# Antibody Fv edits against a Roseivirga N-acetyltransferase domain

The target is an N-acetyltransferase domain-containing protein from Roseivirga, possibly one domain of it. The site consists mainly of strands and their adjoining loops.

Target sequence: MESRLKSDDLGGEFQVWEGEAKVAYMMFSKPFADRIIIQHTQVDQSQKGKGLGKLLFDQMIDYATKNGLLVVPRCNFTQRMFEKYPEYRGLL

Starting Fv: VH: EVQLVESGGGLVQPGGSLRLSCAASGFTSNDQIVHWVRQAPGKGLEWVASINLNGGDTYYADSVKGRFTISADTSKNTAYLQMNSLRAEDTAVYYCARLEIPSPWDYNFYWGQGTLVTVSS VL: DIQMTQSPSSLSASVGDRVTITCRASQSDDFFLAWYQQKPGKAPKLLIYSGSKLQSGVPSRFSGSRSGTDFTLTISSLQPEDFATYYCQQWFDLELTFGQGTKVEIK

All structures and outcomes here are model predictions, untested by experiment. Numbering is sequential along each chain. Binder residues are marked heavy-chain or light-chain, and unmarked residues are the target's. Each variant is built on the baseline, the best design so far.

## Light-chain p.Lys53Arg/p.Phe92Asp

Against the baseline, the light-chain p.Lys53Arg/p.Phe92Asp variant loses heavily on predicted affinity. The arginine keeps the salt bridge to Asp8 and adds contact with Leu10. The phenylalanine lies against Gln39 and Arg74, whereas aspartate only grazes Arg74. Lost aromatic packing is a plausible cause, though neither edit is tested alone.

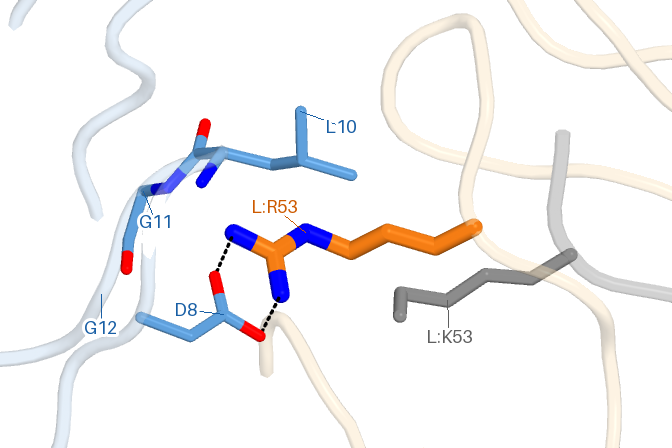
Light-chain p.Lys53Arg near Asp8 and Leu10, with the old side chain gray, the new one orange and target residues blue. These views use one predicted model apiece and draw its polar contacts as dashes; the text counts only contacts that most of the models share.

## Heavy-chain p.Asn54Tyr/light-chain p.Asp30Leu

The predicted call on this pair is sharply reduced binding. Tyrosine rests along Val43, Asp44 and Gln45 but loses the asparagine's hydrogen bonds to Gln42, Asp44 and the Gln45 backbone. Leucine gains contact with Pro31, which may be too little to repay that polar network.

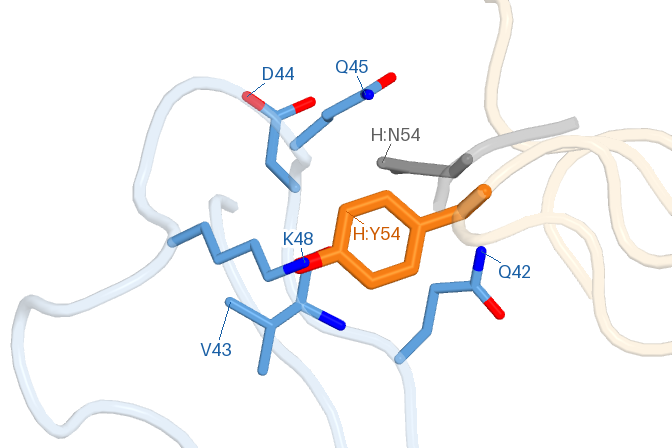
Heavy-chain p.Asn54Tyr beside Gln42, Val43, Asp44 and Gln45.

## Light-chain p.Phe31Glu/p.Ser52Thr

For this binder, light-chain p.Phe31Glu/p.Ser52Thr greatly hinders modelled binding. The phenylalanine only brushes Gln39, while glutamate settles against Leu10. Threonine loses the serine's faint contact with Leu10. Placing a charge against a hydrophobic side chain may be costly, but the contacts explain little.

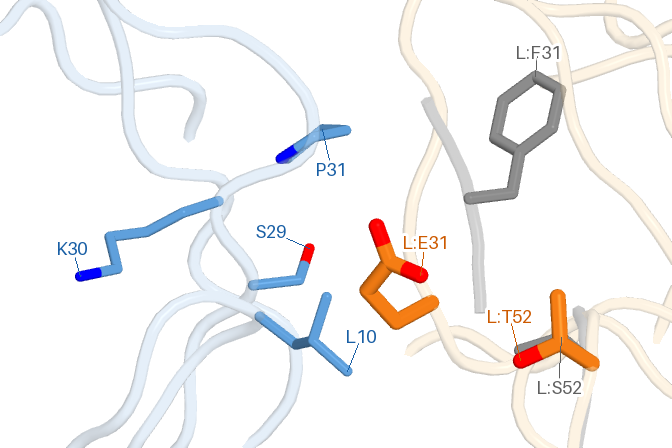
Light-chain p.Phe31Glu/p.Ser52Thr near Leu10 and Ser29, with the old binder laid onto the new pose.

## Heavy-chain p.Pro102Phe/light-chain p.Phe31Leu

This variant is a predicted improvement on the baseline. The new phenylalanine gives up proline's contact with Tyr25 and just reaches Lys22. Leucine fits against Ser29, and heavy-chain Pro104 gains Glu13, although light-chain Arg66 lets go of Pro31. Leucine may suit this surface better than a ring, but the credit cannot be divided. Both edits carry forward.

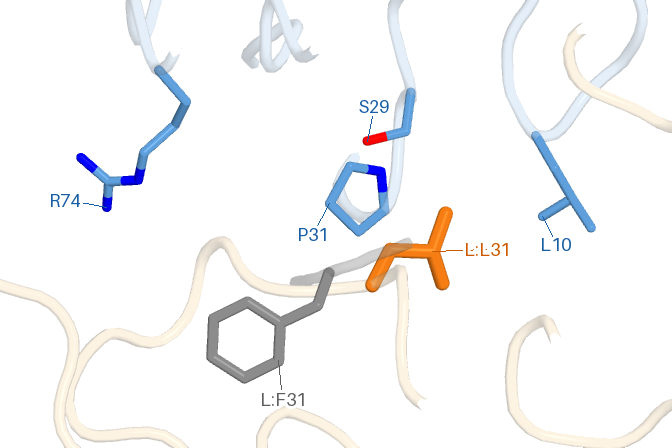
Light-chain p.Phe31Leu among Leu10, Ser29 and Pro31.

## Heavy-chain p.Asn52Asp/light-chain p.Asp29Val

For this variant, computed affinity declines steeply. In the baseline, the asparagine hydrogen-bonds to Gln42 and the light-chain aspartate forms a salt bridge with Arg74. The edits remove an amide donor and that bridging charge, which may matter, but there is no reliable pose to inspect.

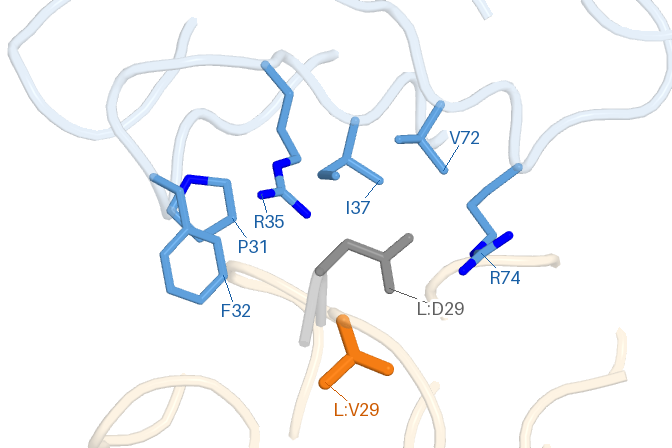
Light-chain p.Asp29Val near Val72 and Arg74, with the variant laid onto the earlier pose.

## Heavy-chain p.Asp31Phe/light-chain p.Asp29Asn

Against the baseline, this variant wins on predicted affinity. Phenylalanine trades a hydrogen bond to Tyr25 for packing across Tyr25, Gln42 and Asp44. Asparagine gives up the Arg74 salt bridge and only skims Ser29 and Gln39. Broader packing, with less negative charge near Asp44, may outweigh those losses. Both edits join the baseline.

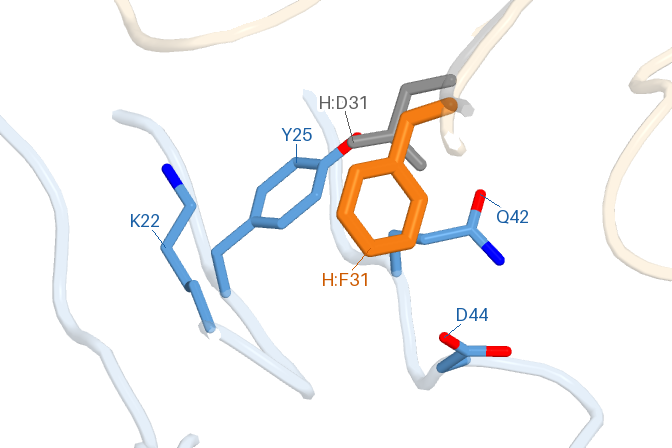
Heavy-chain p.Asp31Phe beside Tyr25, Gln42 and Asp44.

## Heavy-chain p.Asn52His/p.Trp105His

The prediction for heavy-chain p.Asn52His/p.Trp105His is much weaker binding. Heavy-chain His52 touches His40 and Gln42 but lacks the asparagine's hydrogen bond. Heavy-chain His105 keeps the bond to Asp8 and reaches Leu10, yet abandons Lys6, Ser7 and Gly12. The smaller ring probably cannot cover tryptophan's footprint.

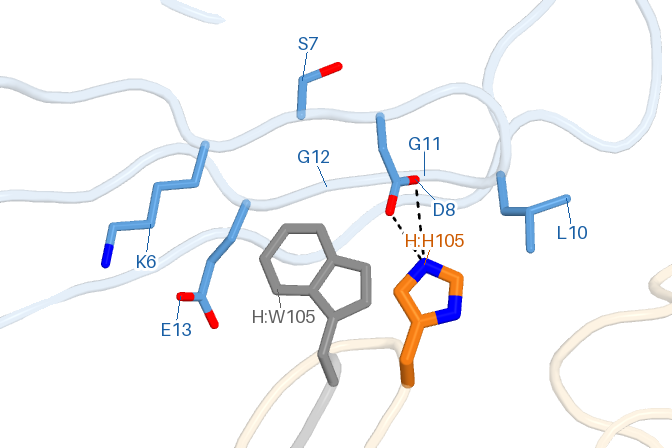
Heavy-chain p.Trp105His with Lys6, Ser7, Asp8 and Gly12.

## Heavy-chain p.Phe31Leu/light-chain p.Phe32Trp

Together, these edits are expected to hinder binding severely. Leucine makes no stable contact where phenylalanine spans Tyr25, Gln42 and Asp44. Tryptophan retains Met27, Ser29 and Gln39 and adds Phe28. The vacated heavy-chain patch seems the likelier problem, though the extra light-chain bulk could contribute.

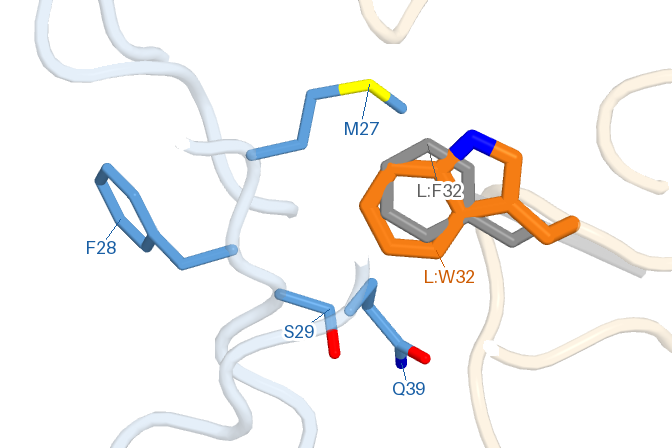
Light-chain p.Phe32Trp with Met27, Phe28, Ser29 and Gln39.

## Heavy-chain p.Phe31Tyr/light-chain p.Asp93Ala

This pair is a large predicted regression from the baseline. Of the phenylalanine's partners, tyrosine keeps only Gln42. Alanine preserves a backbone bond to Gln39 and touches Arg74, but loses Cys75 and the hydrogen bonds to His40 and the Asn76 backbone. Heavy-chain Asn52 and Asn54 also lose hydrogen bonds, so either edit could be responsible.

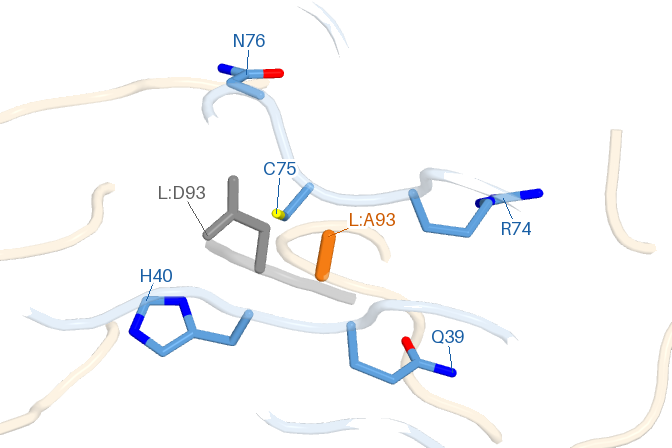
Light-chain p.Asp93Ala among Gln39, His40, Cys75 and Asn76.

## Heavy-chain p.Asn52Tyr/light-chain p.Phe32Lys

With these edits, modelled affinity falls sharply. Tyrosine leaves the asparagine's partner, Gln42, for Gln39 and Arg74. Lysine holds none of the phenylalanine's contacts with Met27, Ser29 and Gln39. The pose shifts, moving heavy-chain Phe31 onto Met27 and His40, which suggests that one or both original residues help position the Fv.

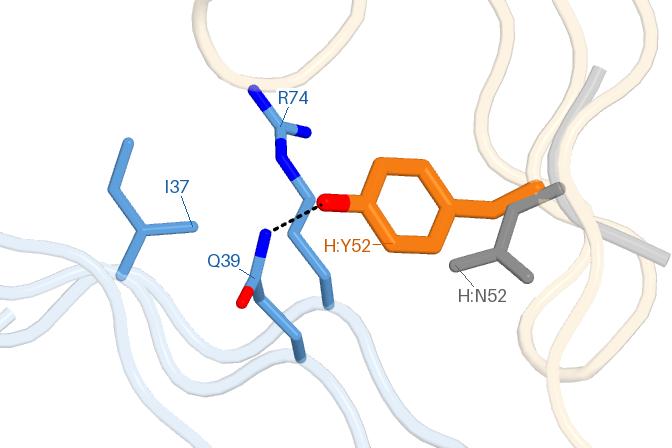
Heavy-chain p.Asn52Tyr near Gln39 and Arg74, with the old binder laid onto the new pose.

## Heavy-chain p.Trp105Glu/light-chain p.Gln27Tyr

Against the baseline, this variant loses by a wide margin on computed affinity. Glutamate forms a salt bridge with Lys6, but sacrifices tryptophan's broad packing and brings a like charge close to Asp8. Tyrosine meets Ile37, where glutamine only brushes Val72 and Arg74. Repulsion and lost packing probably outweigh the gains.

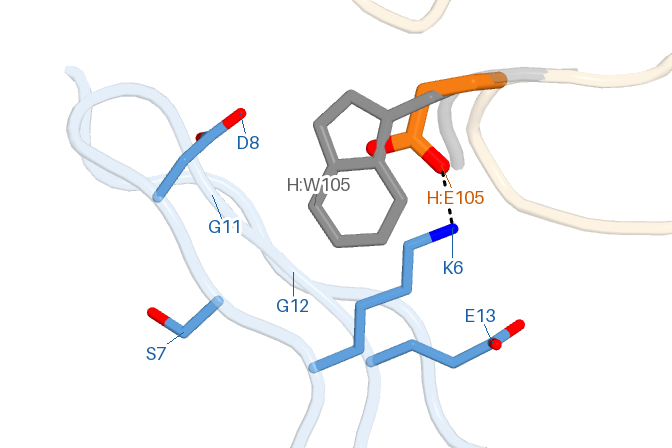
Heavy-chain p.Trp105Glu beside Lys6 and Asp8.

## Heavy-chain p.Phe102Trp/light-chain p.Leu31Tyr

The predicted call here is greatly reduced binding. Tryptophan keeps the backbone hydrogen bond to Lys22 that phenylalanine makes in the current baseline. The leucine now lies against Leu10 and Gly11, and tyrosine exchanges these for Ser29. Leaving that loop may hurt, but such modest changes hardly explain the size of the drop.

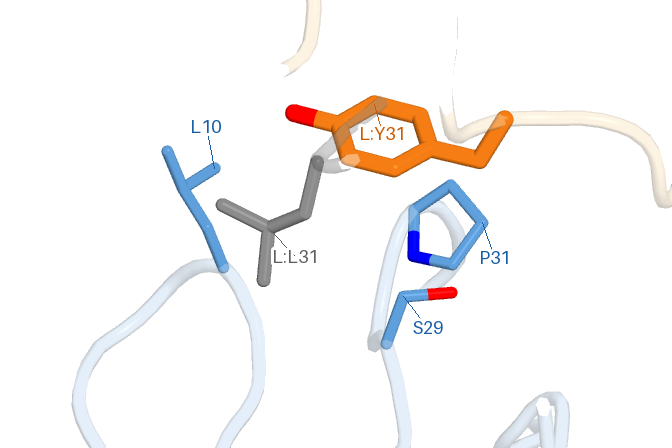
Light-chain p.Leu31Tyr near Leu10 and Ser29, with the old binder laid onto the new pose.

## Heavy-chain p.Phe102Pro/light-chain p.Asp30Phe

For this binder, the pair strongly hinders predicted binding. The restored proline still bonds to Lys22 through its backbone. The new phenylalanine keeps the aspartate's contact with Leu10 but not Pro31, and heavy-chain Asn54 loses its hold on Gln42. Other contacts form elsewhere, leaving the cause unclear.

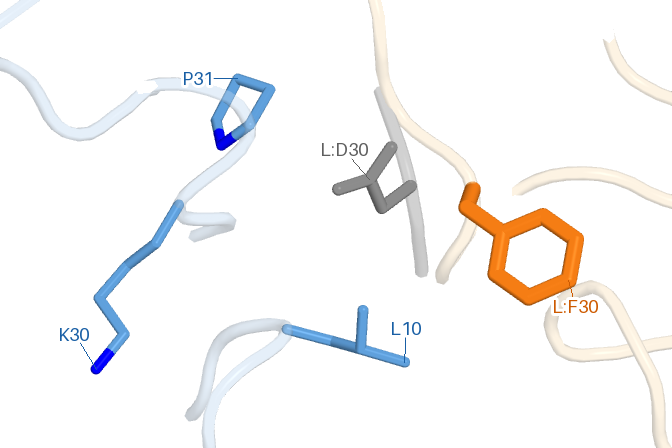
Light-chain p.Asp30Phe with Leu10, Lys30 and Pro31.

## Heavy-chain p.Ile101Arg/light-chain p.Phe32Asn

This variant is a major computed regression from the baseline. The isoleucine lightly touches Tyr25, Met27 and His40, while the phenylalanine covers Met27, Ser29 and Gln39. Charged or polar replacements may be poorly suited to the surface around Met27, though no dependable pose emerges to show it.

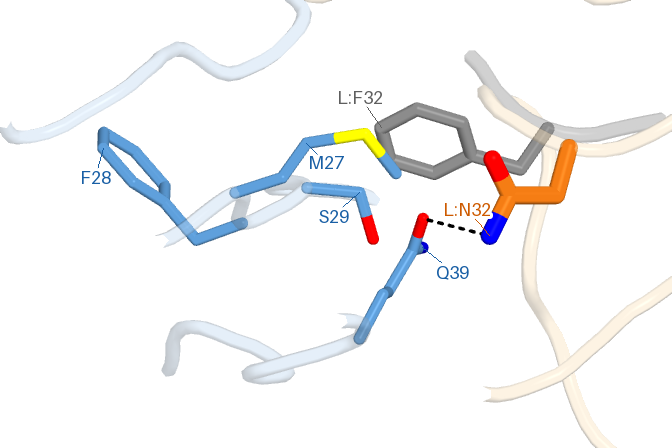
Light-chain p.Phe32Asn with Met27, Ser29 and Gln39.

## Light-chain p.Leu31Val/p.Trp91Ser

For the light-chain p.Leu31Val/p.Trp91Ser variant, expected affinity declines steeply. The leucine contacts Leu10 and Gly11, and the tryptophan rests on Gln39 and His40, with a backbone bond to Gln39. Both replacements are smaller and may leave gaps, but the pose is too uncertain to assign new contacts.

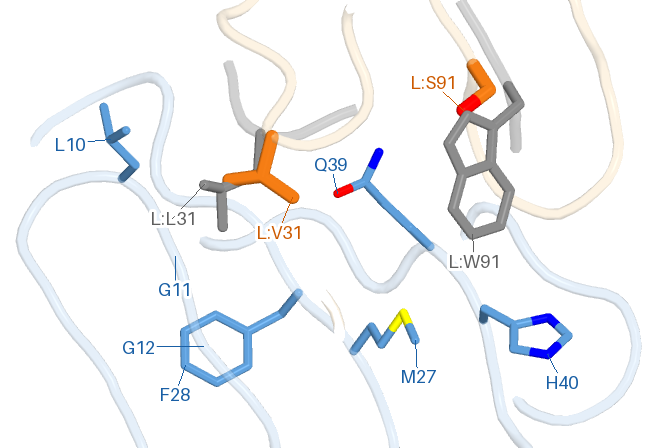
Light-chain p.Leu31Val/p.Trp91Ser with Leu10, Gly11, Gln39 and His40.

## The final design

The best design carries heavy-chain p.Asp31Phe/p.Pro102Phe and light-chain p.Asp29Asn/p.Phe31Leu, and is predicted to bind far better than the starting Fv.

Final Fv: VH: EVQLVESGGGLVQPGGSLRLSCAASGFTSNFQIVHWVRQAPGKGLEWVASINLNGGDTYYADSVKGRFTISADTSKNTAYLQMNSLRAEDTAVYYCARLEIFSPWDYNFYWGQGTLVTVSS VL: DIQMTQSPSSLSASVGDRVTITCRASQSNDLFLAWYQQKPGKAPKLLIYSGSKLQSGVPSRFSGSRSGTDFTLTISSLQPEDFATYYCQQWFDLELTFGQGTKVEIK

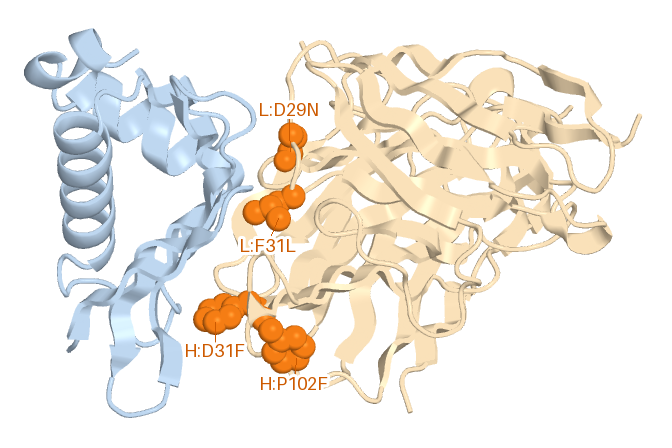
The final complex, with the target pale blue, the binder pale orange and side chains that differ from the start as orange spheres.

## What the predictions favor

Every variant pairs two edits, so preferences at single positions are inferences.

The predictions favor aromatic packing across the strands: heavy-chain Phe31 on Tyr25, Gln42 and Asp44, heavy-chain Trp105 over Lys6 to Asp8, light-chain Phe32 on Met27, and light-chain Trp91 and Phe92 around Gln39, His40 and Arg74. They also favor a medium-sized aliphatic side chain, light-chain Leu31, beside Leu10 and Gly11. Heavy-chain Phe102 and light-chain Asn29 belong to winning pairs, but their side chains have no clear role.

Short polar residues appear best for the hydrogen bonds: heavy-chain Asn52 and Asn54 along Gln42 to Gln45, and light-chain Asp93 at Gln39, His40 and Asn76.

The predictions disfavor replacing those asparagines with rings, removing that aspartate's carboxylate, shrinking or charging the aromatic residues, and placing glutamate against Asp8 or Leu10. Extra bulk is no sure gain either, since variants that enlarge a baseline phenylalanine to tyrosine or tryptophan also fare much worse.